Designing a helical minibinder against an ArsR family protein

The site on this bacterial ArsR family regulator, from Pseudomonadota, posed a problem of mixed chemistry. Its helices, strands and loops presented flexible, positively charged side chains among small hydroxyl groups and nonpolar patches. A binder had to cover that surface while compensating polar groups for the water they lost.

Target sequence: MISAYRSDIPPEWLHLSHVFAALGDEERQRILLLFEPGAPLNASDIARASTLSRTTVSHHLKLLCDAGILERSRHGREIHFRLCAAALIGHLKSVIDYLEDHR

Starting binder sequence: GPNFDLTSVEDLKTIAKIFKKEFEKNRRPLKDDPEFRKAFRDALEEIFNIIDDVRKAKEEPDEDLDEIDDELFDLVFNLDSLQ

Predicted starting complex, target first:
Amino acid sequence: MISAYRSDIPPEWLHLSHVFAALGDEERQRILLLFEPGAPLNASDIARASTLSRTTVSHHLKLLCDAGILERSRHGREIHFRLCAAALIGHLKSVIDYLEDHR
Amino acid sequence: GPNFDLTSVEDLKTIAKIFKKEFEKNRRPLKDDPEFRKAFRDALEEIFNIIDDVRKAKEEPDEDLDEIDDELFDLVFNLDSLQ
């Protein structure tokens, strides 16, 4: 028996292409590794810790925010970024659950 | 136009305000014209390089310079979001 070919994908999977594309770059992985649990970083800290130009860092942070992996917020005059680990875990868990159902 | 001293934090503040104003004035051409967007982005990169040089020359933190840096970073983030 074969499952029907769907005209759509599960709603919880609609975002996964953005998540995997955002994680599939070594420099973006290096940026994510700067984050400590529960500790937001301002944009200047990220730029100074990296070997990348400000505009390149900005581009990477924008992609990570679009994927929901980082959250950008303003605190006074500063722009802060925070790792949204629970959201990312939720996305990955939906794939893991699917694969476990097919073991 | 005005003669800017690019080692002056006050003149860098004025330059940052000009870039913010030009961004808002030109949102549509910046979205629609890749060459204009690239030129705007390259100009911002040059200002970041100048900020880095001024920071090195001071050898101490400067809150106004940090604020300029944050404002321009936000601007390049918004520029990338137009695409």

All structures and binding outcomes described here were computed, and none was measured. The binder met the target with its second and third helices. Each design made substitutions in the baseline, the best binder up to that point. They came in pairs, so their individual effects could only be inferred.

The first design, p.Asp80Glu with p.Ser81Glu, left the prediction essentially unchanged. Both original residues had only grazed the target. The longer Glu80 lay against target Ser58, His59 and Lys62 and hydrogen-bonded to His59, while Glu81 reached Lys62. The added contact brought no clear benefit, and the baseline stood.

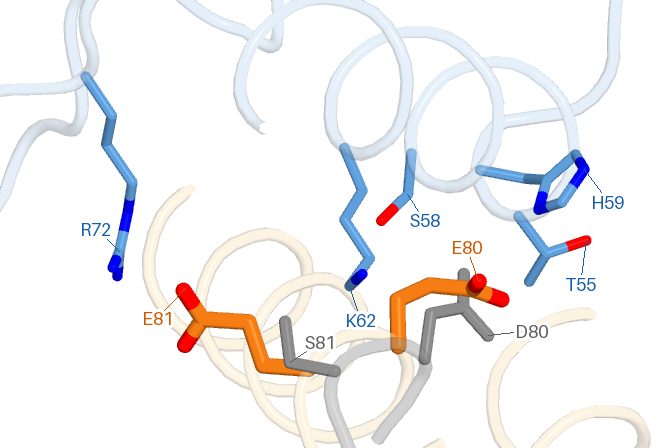
Substitutions p.Asp80Glu and p.Ser81Glu near target Ser58, His59 and Lys62, with old side chains gray, new ones orange and target residues blue. Only one of the repeated predictions is pictured each time, with dashes for its possible hydrogen bonds; only those that persist from model to model count as bonds in the text.

Combining p.Glu67Phe and p.Asp70Thr gave a predicted gain. Phe67 rested on target Arg77 as the glutamate had, but offered a flat ring, a good partner for arginine. Position 70 traded a hydrogen bond to target Ser44 for packing against Glu78 and Ile79, where a neutral threonine plausibly fitted better than an acid. Binder Glu71 also gained a salt bridge to target Arg74. Both substitutions entered the baseline.

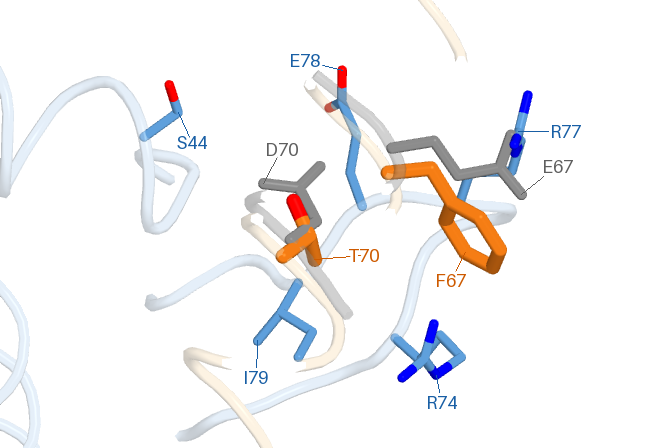
Substitutions p.Asp70Thr and p.Glu67Phe with target Ser44, Arg77, Glu78 and Ile79.

With p.Glu63Met and p.Asp80His, the design scored about level with the baseline. Position 63 stayed at the fringe of target Arg77. His80 retained contact with target His59 and Lys62 and added Ser58 and the Thr55 backbone, but binder Arg41 and Phe48 lost contacts with Thr55. These changes may have cancelled out, and neither substitution was kept.

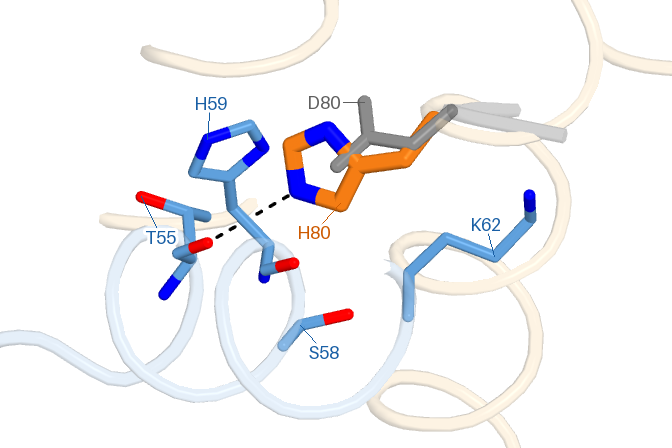
Substitution p.Asp80His with target Thr55, Ser58, His59 and Lys62.

The pair p.Phe77Gln and p.Asn78Glu came out far behind in the prediction. Binder Phe77 had nestled among target Leu61, Lys62, Cys65, Arg72 and Phe81. Glutamine hydrogen-bonded to Arg72 but kept only Lys62 as a packing partner. Position 78 went from marginal contact to nothing steady, so uncovering the nonpolar patch was the likelier cause.

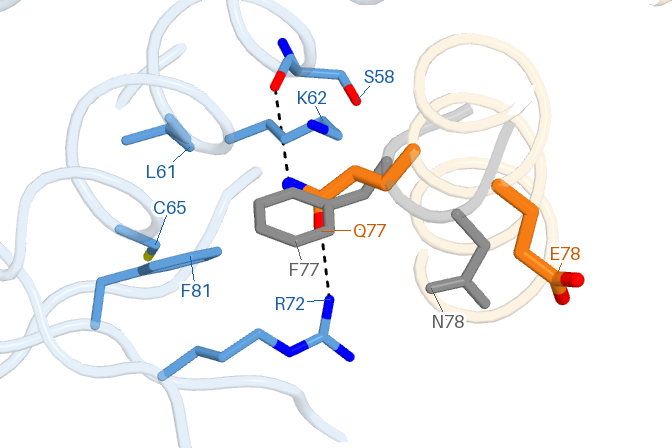
Substitutions p.Phe77Gln and p.Asn78Glu with target Leu61, Lys62, Cys65, Arg72 and Phe81.

The modelled interface deteriorated with p.Thr70Asp and p.Val76Ile. Asp70 recovered its hydrogen bond to target Ser44 but gave up Glu78 and Ile79. Ile76 touched target Thr55 and Ser58 as valine had, while binder Arg41 and Phe48 lost contacts with Thr55. This fitted a preference for threonine at 70, although the bulkier isoleucine may have contributed.

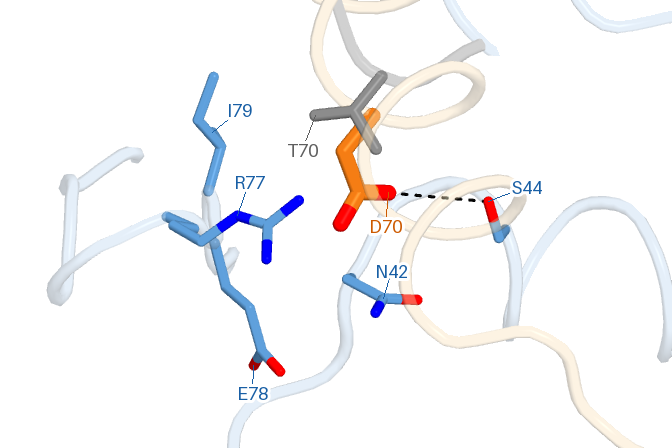
Substitution p.Thr70Asp with target Ser44, Glu78 and Ile79.

Together, p.Phe48Gln and p.Asp64Tyr produced a large predicted loss, and the binder could not be placed reliably. In the baseline, Phe48 had covered target Arg54 and Thr55, and Asp64 had formed a salt bridge with target Arg77. Removing either the ring or the charge could have been responsible.

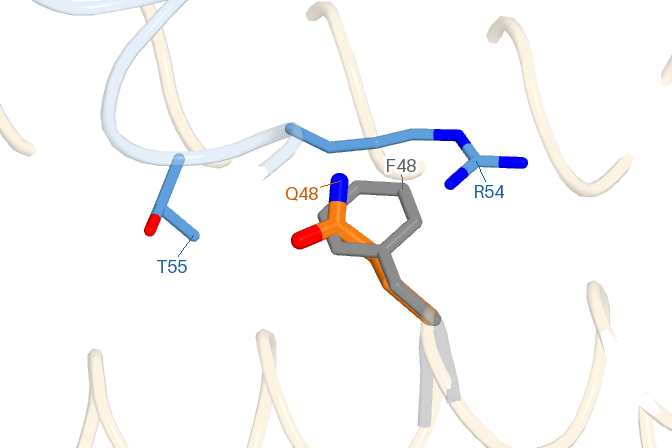
Substitution p.Phe48Gln, laid onto the earlier pose, with target Arg54 and Thr55.

The design carrying p.Phe48Tyr and p.Ser81Thr was far inferior by the score, again with an uncertain position on the target. Binder Ser81 had hardly reached target Lys62, which put more suspicion on position 48. Tyrosine's hydroxyl may have been hard to accommodate beside target Arg54 and Thr55.

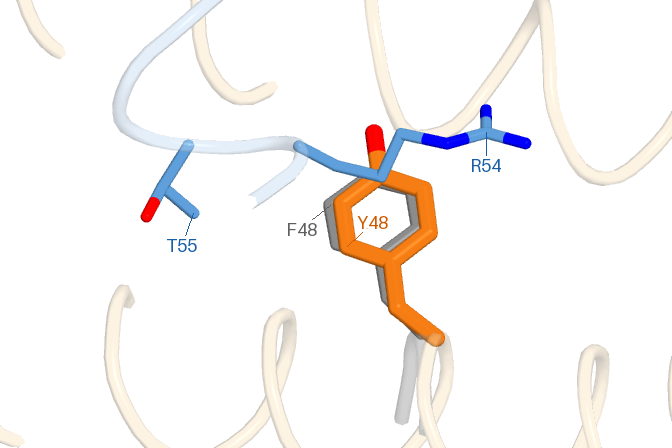
Substitution p.Phe48Tyr with target Arg54 and Thr55.

Introducing p.Arg55Lys and p.Asn78His was expected to hurt greatly, and no dependable binding arrangement emerged. Binder Arg55 had sat near the like charges of target Arg48 and Arg54, and Asn78 had just brushed target Arg72. Those contacts did not explain the result.

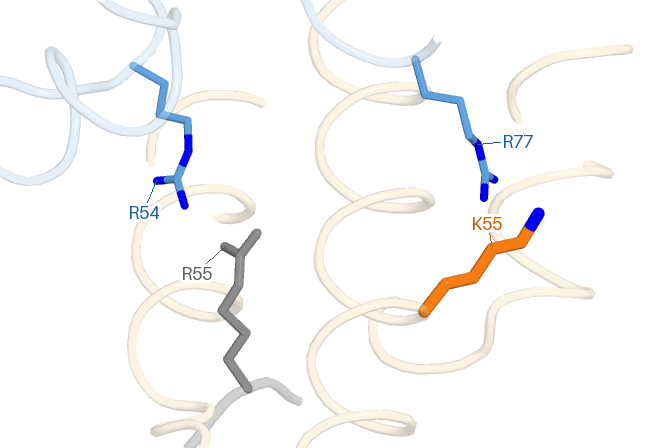
Substitution p.Arg55Lys, laid onto the earlier pose, with target Arg54 and Arg77.

With p.Lys21Glu and p.Asp69Glu, the modelled interface improved. Glu69 kept the aspartate's salt bridge to target Arg54 and, being a methylene longer, also hydrogen-bonded to Ser44. Binder Phe73 gained target Ser44 while losing packing on Val57, Ser58 and Leu61. Position 21, in the first helix, made no steady contact before or after, so Glu69 was the more direct explanation. Both were carried forward.

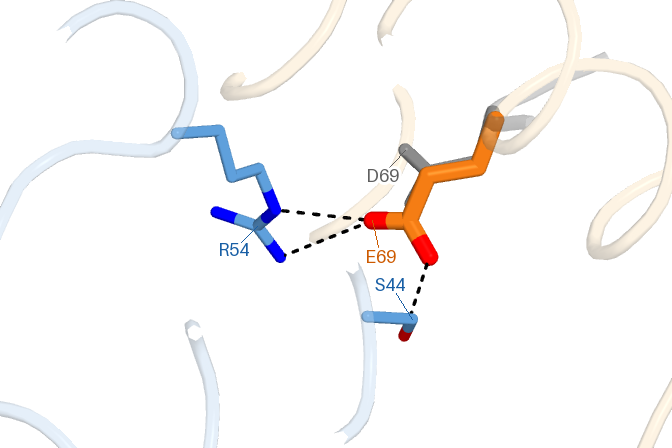
Substitution p.Asp69Glu with target Ser44 and Arg54.

A large predicted loss followed p.Glu45Pro and p.Ser81Asn. Glu45 had hydrogen-bonded to both the side chain and backbone of target Thr55. Proline made no lasting contact and, lacking an amide hydrogen, may also have disturbed the second helix. Asn81 remained peripheral, skimming target Asp66.

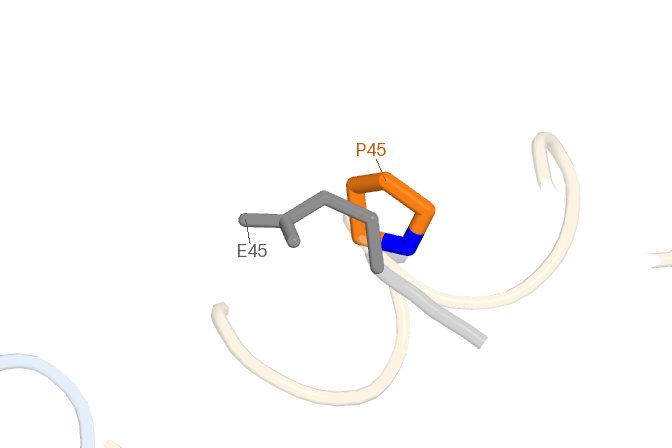
Substitution p.Glu45Pro, with the old binder laid onto the new pose.

The combination of p.Phe48Leu and p.Asp64Arg fell far behind in the prediction. Leucine scarcely reached target Thr55 and no longer covered Arg54, while Arg64 lost the salt bridge to target Arg77, and the binder shifted. A nonpolar side chain alone may have been insufficient at 48, but the charge reversal was also a plausible cause.

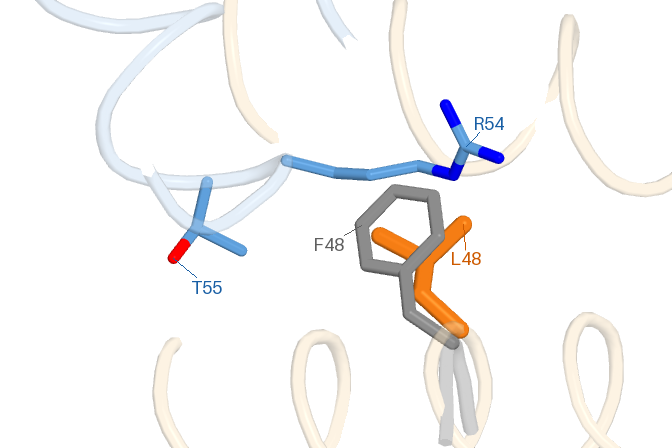
Substitution p.Phe48Leu with target Arg54 and Thr55.

Pairing p.Arg41Asn with p.Glu45Arg made the modelled interface much worse. Both original residues had packed against and hydrogen-bonded to target Thr55, and neither replacement held a steady contact. The binder moved, and its Asp66 gained a salt bridge to target Arg54 as Asp52 lost one. That new pairing apparently could not make up for releasing Thr55.

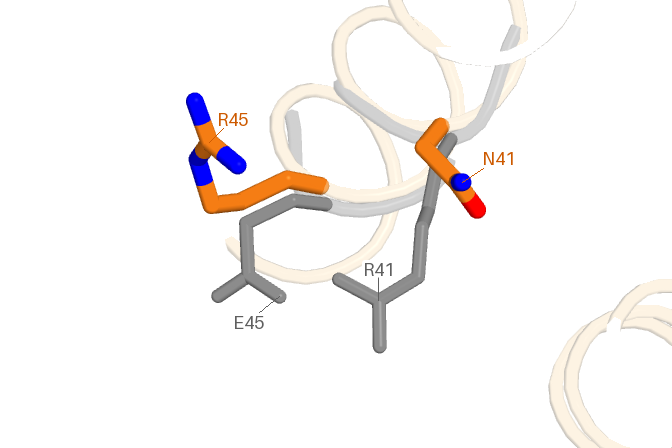
Substitutions p.Glu45Arg and p.Arg41Asn, with the old binder laid onto the new pose.

The substitutions p.Glu45His and p.Glu69Asn were expected to hurt substantially. His45 still hydrogen-bonded to target Thr55 but lost the packing and the backbone bond. The shorter, neutral Asn69 gave up both the Ser44 hydrogen bond and the Arg54 salt bridge. Each glutamate seemed to supply more than a merely polar group could.

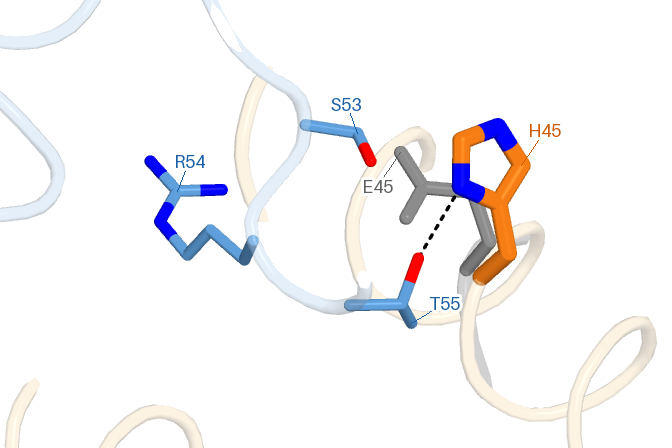
Substitution p.Glu45His with target Ser53, Arg54 and Thr55.

For p.Phe67Met with p.Val76Tyr, the prediction was a large loss, without a trustworthy placement. Methionine removed the ring that had lain on target Arg77. Tyrosine may have been too bulky where valine had fitted against target Thr55 and Ser58.

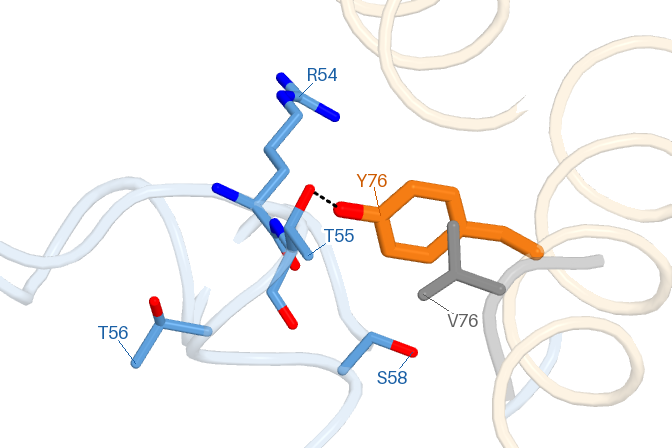
Substitution p.Val76Tyr with target Arg54, Thr55, Thr56 and Ser58.

The design with p.Arg41Tyr and p.Glu71Lys proved much inferior by the score. Tyr41 still leaned on target Thr55 but lacked arginine's hydrogen bond to its backbone. Lys71 lost the salt bridge to target Arg74 and added positive charge near a basic surface. Either change could have mattered.

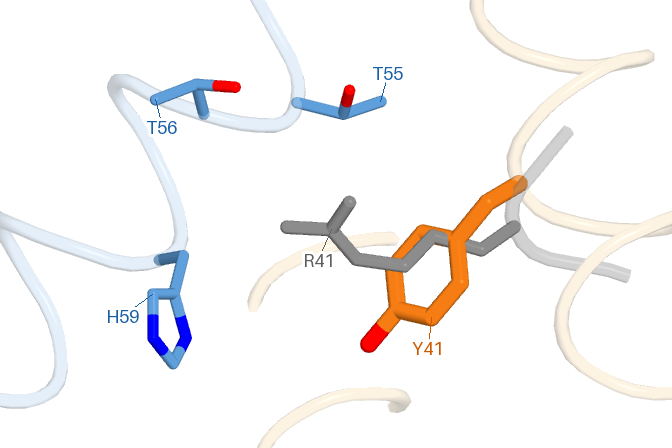
Substitution p.Arg41Tyr with target Thr55, Thr56 and His59.

Making p.Phe73Ile and p.Val76Ile together brought a large predicted loss. Ile73 kept target Ala43 and Arg54 but no longer covered Ser44 and Ala47. Ile76 retained valine's partners, while binder Arg41 and Glu45 lost their hydrogen bonds to the Thr55 backbone. Both designs containing Ile76 thus loosened contacts at Thr55, so the missing ring may not have been the only cause.

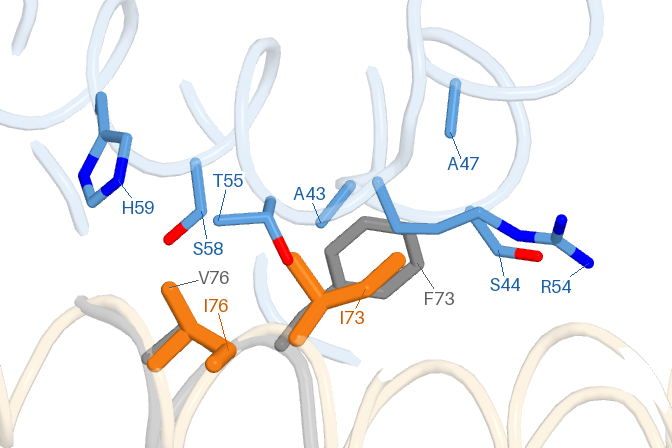
Substitutions p.Phe73Ile and p.Val76Ile with target Ala43, Ser44, Ala47, Arg54, Thr55 and Ser58.

The best design overall carried p.Lys21Glu, p.Glu67Phe, p.Asp69Glu and p.Asp70Thr. It came out far ahead of the starting binder in the prediction, with a confidently modelled interface.

Final binder sequence: GPNFDLTSVEDLKTIAKIFKEEFEKNRRPLKDDPEFRKAFRDALEEIFNIIDDVRKAKEEPDEDLDFIETELFDLVFNLDSLQ

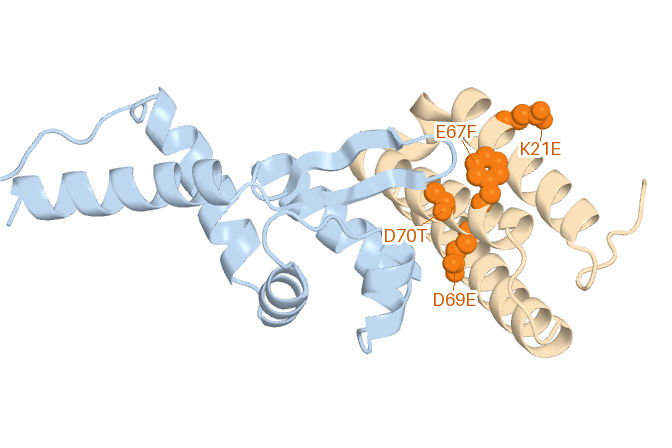
The final complex, with the target pale blue, the binder pale orange and side chains that differ from the start as orange spheres.

For this target, the predictions favored aromatic packing supported by well-placed acids. Phenylalanine was preferred at binder position 48 against target Arg54 and Thr55, at 73 against Ala43, Ser44 and Ala47, at 77 on the patch around Leu61, Cys65 and Phe81, and probably at 67 against Arg77. Binder Arg41 and Glu45 held target Thr55, with a compact valine alongside at 76. Binder Asp52 and Glu69 paired with target Arg54, Asp64 with Arg77, Glu71 with Arg74, and Asp74 with Arg72 and Arg74, though Asp52 and Asp74 were never varied. Neutral threonine suited position 70, while 63, 80 and 81 tolerated some change without predicted benefit. Allowing for the paired substitutions, the predictions argued against replacing the phenylalanines, reversing the interface acids, enlarging Val76 or giving up the hydrogen bonds to target Thr55.